Researcher: The target is the exodeoxyribonuclease 7 small subunit from Lentisphaerota: MAEKEMSFEKALERLEAIVNTMENKKLPLDDMIKNYEEGKKLTDFCSKKLTDFEKKIEILVKETDKGPVWSEFKNN

The starting antibody Fv, with heavy (HC) and light (LC) chains each numbered sequentially, is: VH: EVQLQESGAELMKPGASVKISCKATGYDFTGYFLEWIKQRPGHSLEWIGEINPKNGKTYYNEKVKGKVTFTADASSNTAYMQLSSLTSEDSAVYYCARTQAGLAYWGQGTTLTVSS VL: DIELTQSPATLSVTPGDSVSLSCRASQSVDEFLHWYQQKSHESPRLLIKYADLLESGIPSRFSGSGSGTDFTLSINSVETEDFGVYFCQQTYSDSWTFGGGTKLDIK

The two are predicted to dock like this:
């Protein structure tokens, strides 16, 4: 559920809000700094989750003799 | 200047419903999530949930599922929290706060008293 | 939910003392830990964000440290304006939680 860590989808939604805010106007310097601080933490969090997912794929690939099953998912 | 102005104190009877408002000024209302926090007298702060004002998506603390409903009106820069089926356990101060790096901006709080 | 345990529950100090307040999480929250001060009849005031980042406008006598499960808020040379209740908050999970608070009293 949500008890262990923030969901990837939630983190992306918050990152999207930050990016949109920073693109649209002259923010006060304090708000720019705060948005950068939040964005950095969320980006690091998302990167860690993607790395963990990549490790799971690597384990699956190592456990098969015939290469990755994932090639069928990436066809179109 | 970022400001969150909440609606006034409420005195309600058990079983009723109440709607608390949080009007935002001084920033792009749809650019930031809003949090709702409950504090009973002499108790810690309790996170109720949040709303994304841009698309209306909500996230609720499981402990309040079925008790609260969040809405947001971008045309008036106002978020709302509705509490239903009120009991004495709902008597508390309710805060709204803007999400950023931590919660730097809070409303002044709305005191809800539920009395039979 | 991630439980945050704050200690001590109450701390009495003389102005000029330096103090440390503890917040322990029931599981790792990485750096997603924030500190607030609340005085009577006021909204909470953000002091420290992401474990160790000082919020704009907060006196430099406040500092934070820690990561994972053990966090500390430090106040160098407490002033009379510093008494109140201090809360930690985690935002690591989708279900945010606050600690029970530490009350800082003047001795």

Modeller: All structures and binding effects here are predicted rather than measured.

Researcher: If we swap in HC A101L and G102L, does the binder hold the target any differently?

Modeller: Yes, it is predicted to hold on better, and becomes the incumbent. The small CDR-H3 residues only grazed the target. Both leucines hydrogen-bond through their backbones to target E38, while HC L101 packs against target L42 and HC L102 against E38. The pair probably fills spare space along this helix.

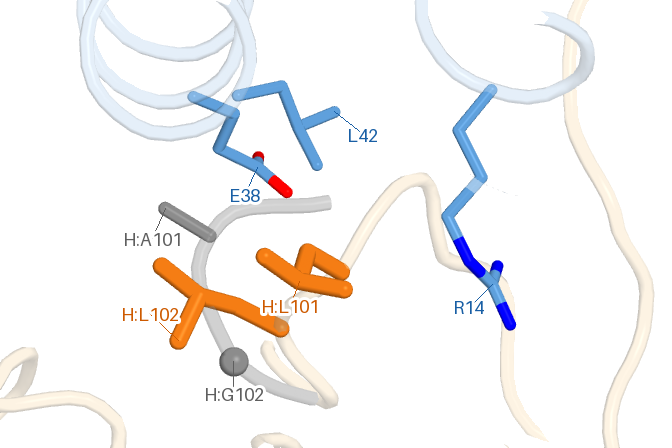
HC A101L and G102L near target R14, E38 and L42, with old side chains gray, new ones orange and target residues blue. Each close-up shows one of several predicted models, with close polar atoms joined by dashes; a bond that most other predictions lack is treated as absent in the text.

Researcher: Could HC G31R with LC E55D boost affinity?

Modeller: No, binding likely falls. The CDR-H1 arginine trades a backbone hydrogen bond to target T21 for contacts with N20 and N24, and LC D55 keeps the salt bridge to target K34. The cost may lie elsewhere, in lost bonds to target D31 and N35.

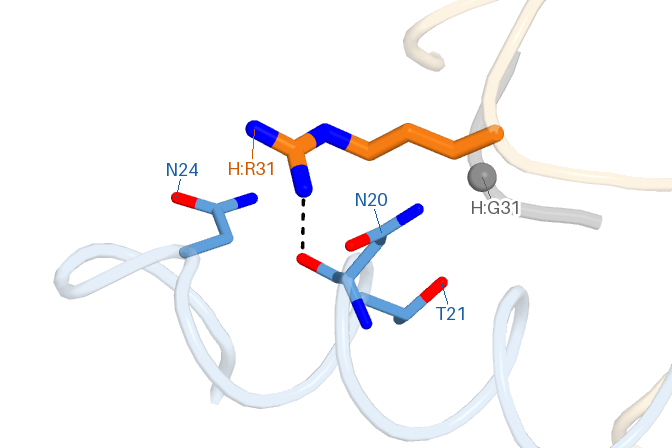
HC G31R beside target N20, T21 and N24.

Researcher: How do HC L101K and L102H with LC F32H and S93Y compare with the incumbent?

Modeller: They probably underperform it by far. No reliable bound structure emerges, so new contacts cannot be read. Replacing the nonpolar groups that lay against target E38, L42 and F45 is a plausible cause.

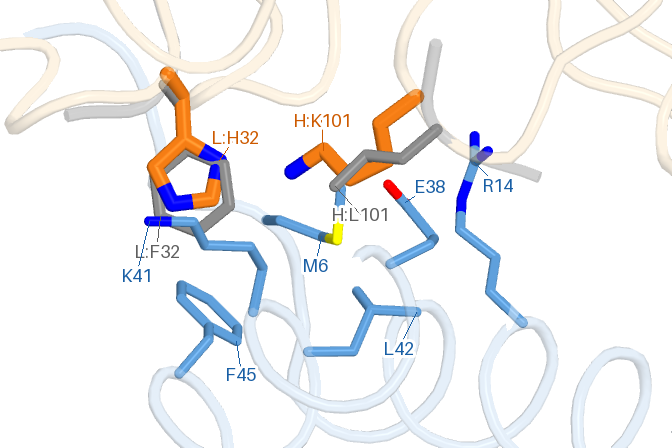
HC L101K and LC F32H around target E38, L42 and F45.

Researcher: True or false: HC G31R, T99S and A104D with LC E55D bind less tightly than the incumbent.

Modeller: False; predicted binding is tighter, and all four carry forward. HC R31 now reaches target N20 and N24 while keeping the T21 bond. The difference from the second round is the CDR-H3 pair, though its contacts hardly explain the gain: HC S99 still only brushes target R14, and HC D104 approaches the like-charged target D31.

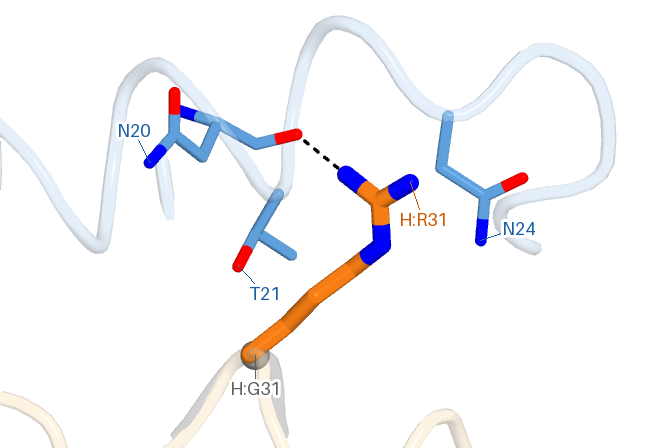
HC G31R with target N20, T21 and N24.

Researcher: Do HC L102G and LC E31D change the hold?

Modeller: Yes, the modelled hold weakens. Glycine gives up the packing on target E38. The shorter CDR-L1 aspartate retains the salt bridge to target K41 but no longer lies against it. Either loss could matter.

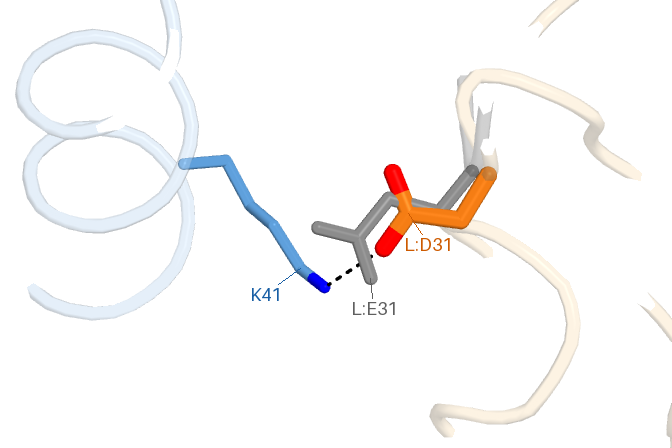
LC E31D beside target K41.

Researcher: Could HC N52D and LC Y92K strengthen binding?

Modeller: No, they likely reduce it. In CDR-H2, the hydrogen bond to target E13 disappears, perhaps because the two acids repel. The CDR-L3 lysine forms a salt bridge with target E5 but loses the tyrosine's packing on target K4.

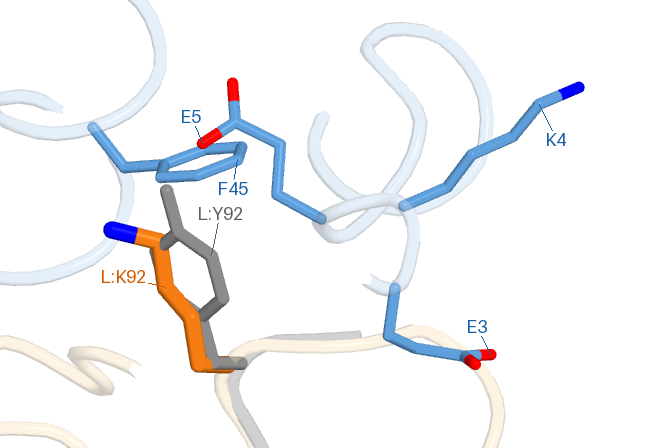
LC Y92K near target K4, E5 and F45.

Researcher: Evaluate HC T30V with LC Y50F.

Modeller: The pair probably outperforms the incumbent, and replaces it. HC position 30 makes no lasting contact either way. In CDR-L2, phenylalanine drops the hydrogen bond to target E38 but still packs on E38 and K41. The hydroxyl seems dispensable, though the contacts leave the gain unexplained.

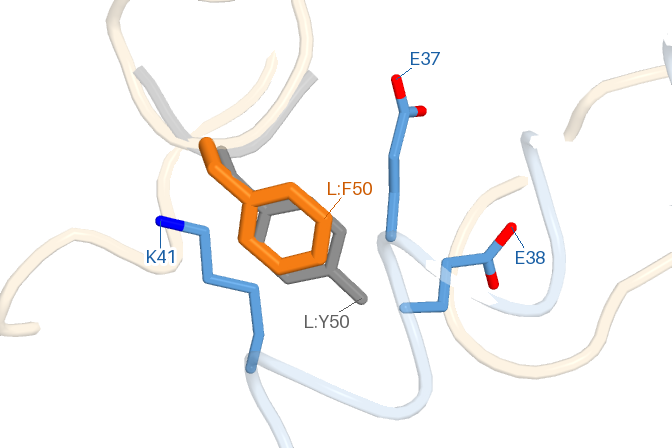
LC Y50F beside target E38 and K41.

Researcher: True or false: HC Y32V with L102Q binds less tightly.

Modeller: True, and the predicted loss is large. The CDR-H1 tyrosine packed on target T21 and hydrogen-bonded to N35; valine is shorter and has no hydroxyl. The glutamine also loses hold of target E38, so two separate contact sites go at once.

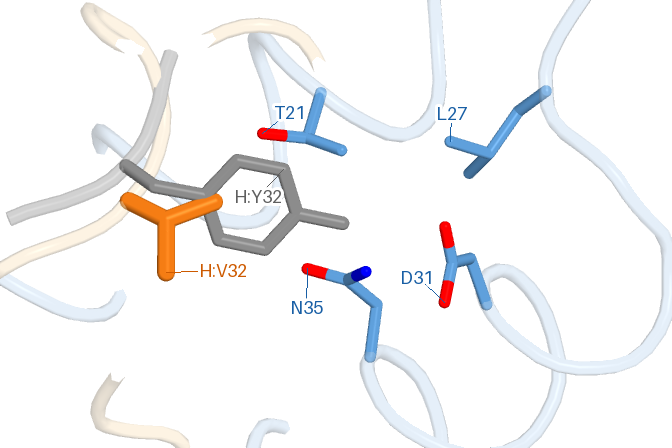
HC Y32V near target T21 and N35.

Researcher: Is the grip any different with HC R31N and L102G plus LC F50Y and D94T?

Modeller: Yes, it is predicted to be much weaker. Asparagine no longer reaches target N24, and both glycine and tyrosine lose contact with target E38. In CDR-L3, threonine exchanges the aspartate's hydrogen bonds to target S7 and packing on M6 and K10 for a backbone bond to target K4.

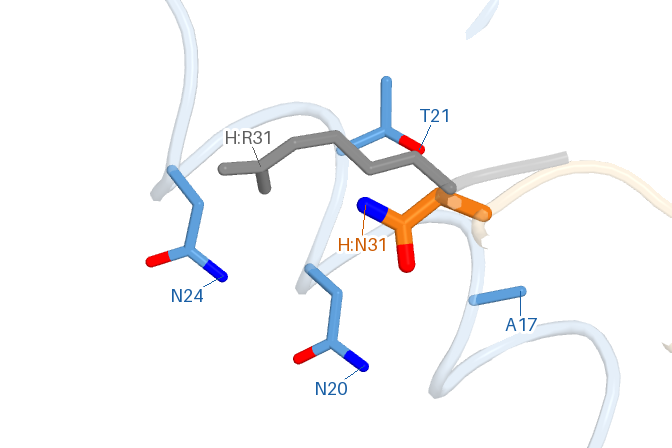
HC R31N near target N20, T21 and N24.

Researcher: Could HC L101D and L102D raise affinity?

Modeller: No, it likely drops sharply. The packing on target L42 and the backbone bonds to E38 vanish, and HC D102 puts a negative charge next to that glutamate. Acids appear poorly suited to a patch that is both greasy and acidic.

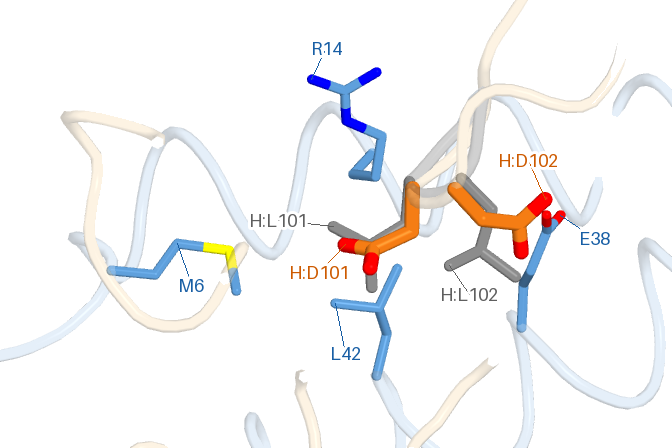
HC L101D and L102D near target E38 and L42.

Researcher: How do HC L102Q and LC Y92L measure up?

Modeller: They probably fall short of the incumbent. This time glutamine packs on target E38 and hydrogen-bonds to it, replacing the backbone bond. LC L92 keeps target F45 covered but loses the K4 packing and the E5 hydrogen bond, suggesting that tyrosine supplies more than bulk.

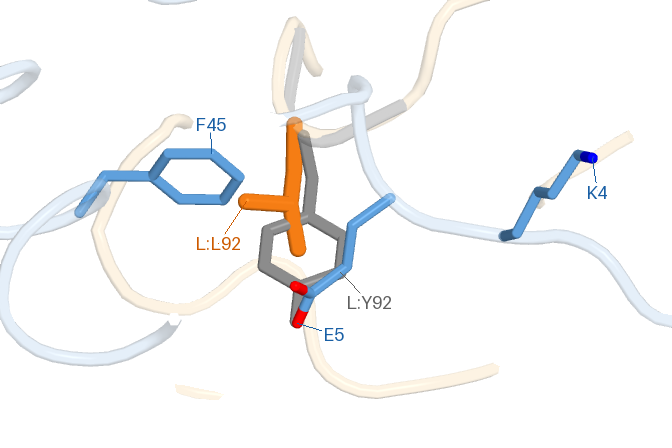
LC Y92L near target K4, E5 and F45.

Researcher: True or false: HC K57R with LC F32I loosens binding.

Modeller: True, in the predictions. The CDR-H2 arginine gains a salt bridge to target E9, where lysine only skimmed E13. However, the CDR-L1 isoleucine loses the ring's packing on target K41 and F45, which may outweigh the new charge pair.

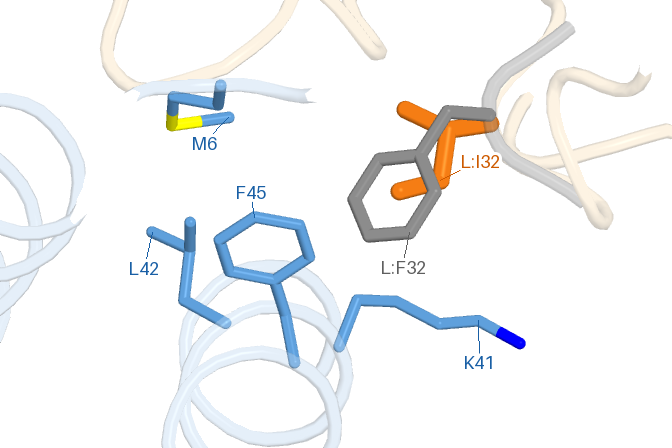
LC F32I near target K41 and F45.

Researcher: If we swap in HC D104G and LC S56T, does the hold change?

Modeller: Not really; it is predicted to be about the same, so the incumbent stays. Glycine removes both the incumbent's salt bridge to target K34 and the unfavorable approach to D31, which may cancel out. The CDR-L2 threonine keeps the hydrogen bond to target D30 and adds packing.

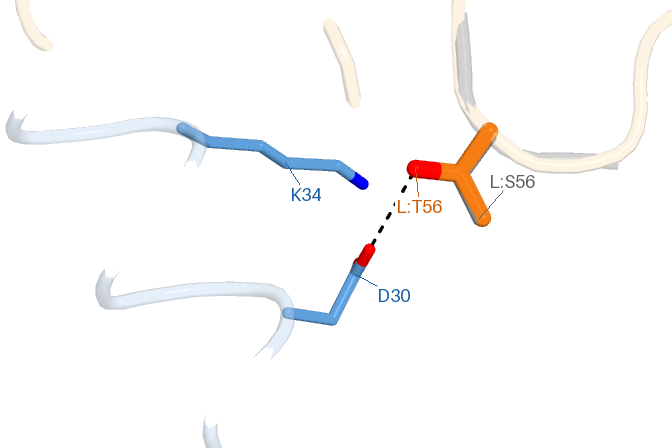
LC S56T near target D30 and K34.

Researcher: Could HC Y59D and D104T with LC F50W and T91P boost binding?

Modeller: No, binding likely stays level, and none is kept. HC D59 trades tyrosine's packing and hydrogen bond for a salt bridge to target K10 and a like charge near E13. HC T104 packs on target K34 instead of pairing with its charge. Tryptophan still covers target E38 and K41, and LC position 91 remains marginal. Gains and losses may offset each other.

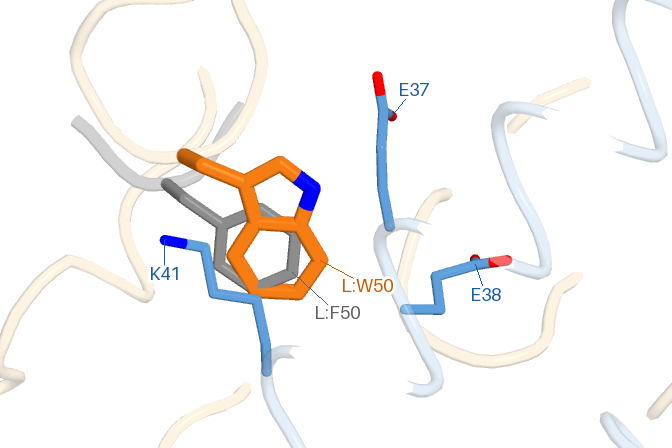
LC F50W beside target E38 and K41.

Researcher: Evaluate HC R31N and L102G by themselves.

Modeller: They probably underperform the incumbent. Asparagine keeps target T21 but not N24, and glycine again leaves target E38. The drop is smaller than in the ninth round, implying that LC F50Y, LC D94T or both added to that loss.

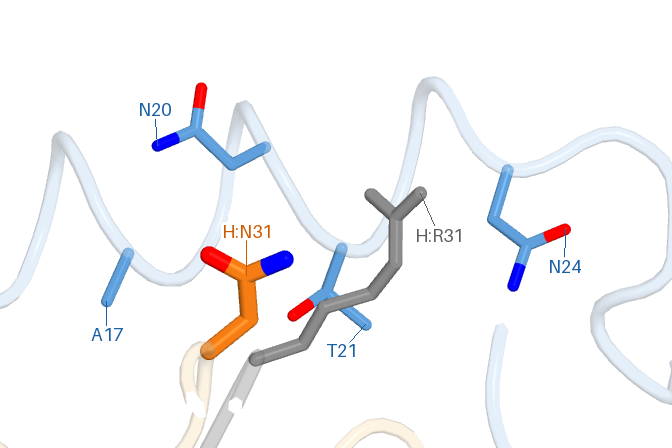
HC R31N with target N20, T21 and N24.

Researcher: True or false: HC D28S and L102G with LC E31D and D94T bind less tightly.

Modeller: True, far less tightly in the model. HC position 28 stays clear of the target, and LC D31 preserves the contacts with target K41. Glycine keeps the backbone bond to target E38 but not the packing. LC T94 again loses the bonds to target S7; its presence in two large drops makes it a suspect, though it is never changed alone.

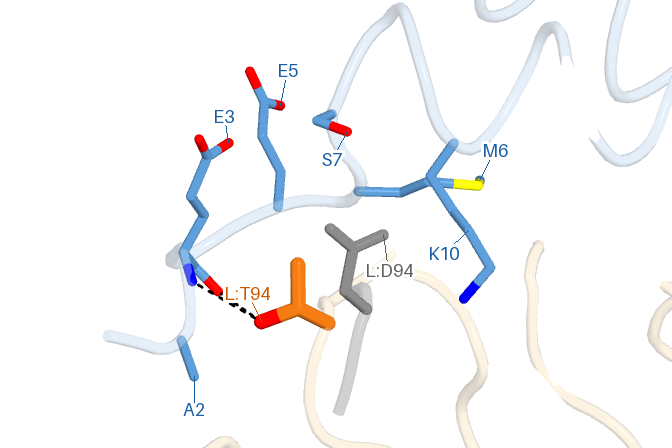
LC D94T near target M6, S7 and K10.

Researcher: Do HC N52H and L102Y with LC F32W and L53F alter the grip?

Modeller: Yes, it is expected to weaken greatly. Histidine loses the hydrogen bond to target E13, and tyrosine packs on target E38 without the backbone bond. Tryptophan extends the packing on target K41 and F45 to M6 and L42, while LC position 53 stays out of contact. The larger rings may disturb the fit despite touching more.

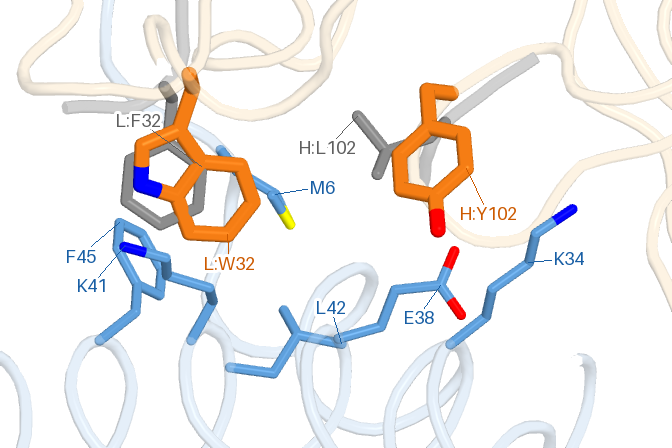
LC F32W and HC L102Y around target E38, K41, L42 and F45.

Researcher: Which design comes out best, and what does this target want?

Modeller: The seventh round's design, predicted to bind far better than the start, carries HC T30V, G31R, T99S, A101L, G102L and A104D with LC Y50F and E55D: VH: EVQLQESGAELMKPGASVKISCKATGYDFVRYFLEWIKQRPGHSLEWIGEINPKNGKTYYNEKVKGKVTFTADASSNTAYMQLSSLTSEDSAVYYCARSQLLLDYWGQGTTLTVSS VL: DIELTQSPATLSVTPGDSVSLSCRASQSVDEFLHWYQQKSHESPRLLIKFADLLDSGIPSRFSGSGSGTDFTLSINSVETEDFGVYFCQQTYSDSWTFGGGTKLDIK

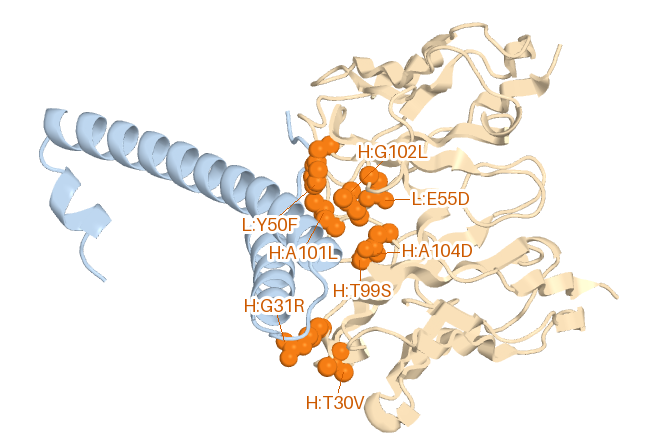
The final complex, with the target pale blue, the binder pale orange and side chains that differ from the start as orange spheres.

Modeller: The predictions favor nonpolar cover for the helix bearing target E38, K41, L42 and F45: leucines at HC 101 and 102, and aromatic rings at LC 32 and 50. Around target T21 and N35, they favor the long HC R31 and the hydrogen-bonding HC Y32. Near the target's N-terminus, they favor LC Y92 against K4, E5 and F45 and LC D94 bonding to S7, with HC N52 serving target E13 nearby.

HC 59 and 104 and LC 56 look more tolerant. The predictions argue against acids at HC 101 and 102, glycine at HC 102, and giving up close packing for a new salt bridge or extra bulk. Because every round combines substitutions, these single-position preferences remain inferences.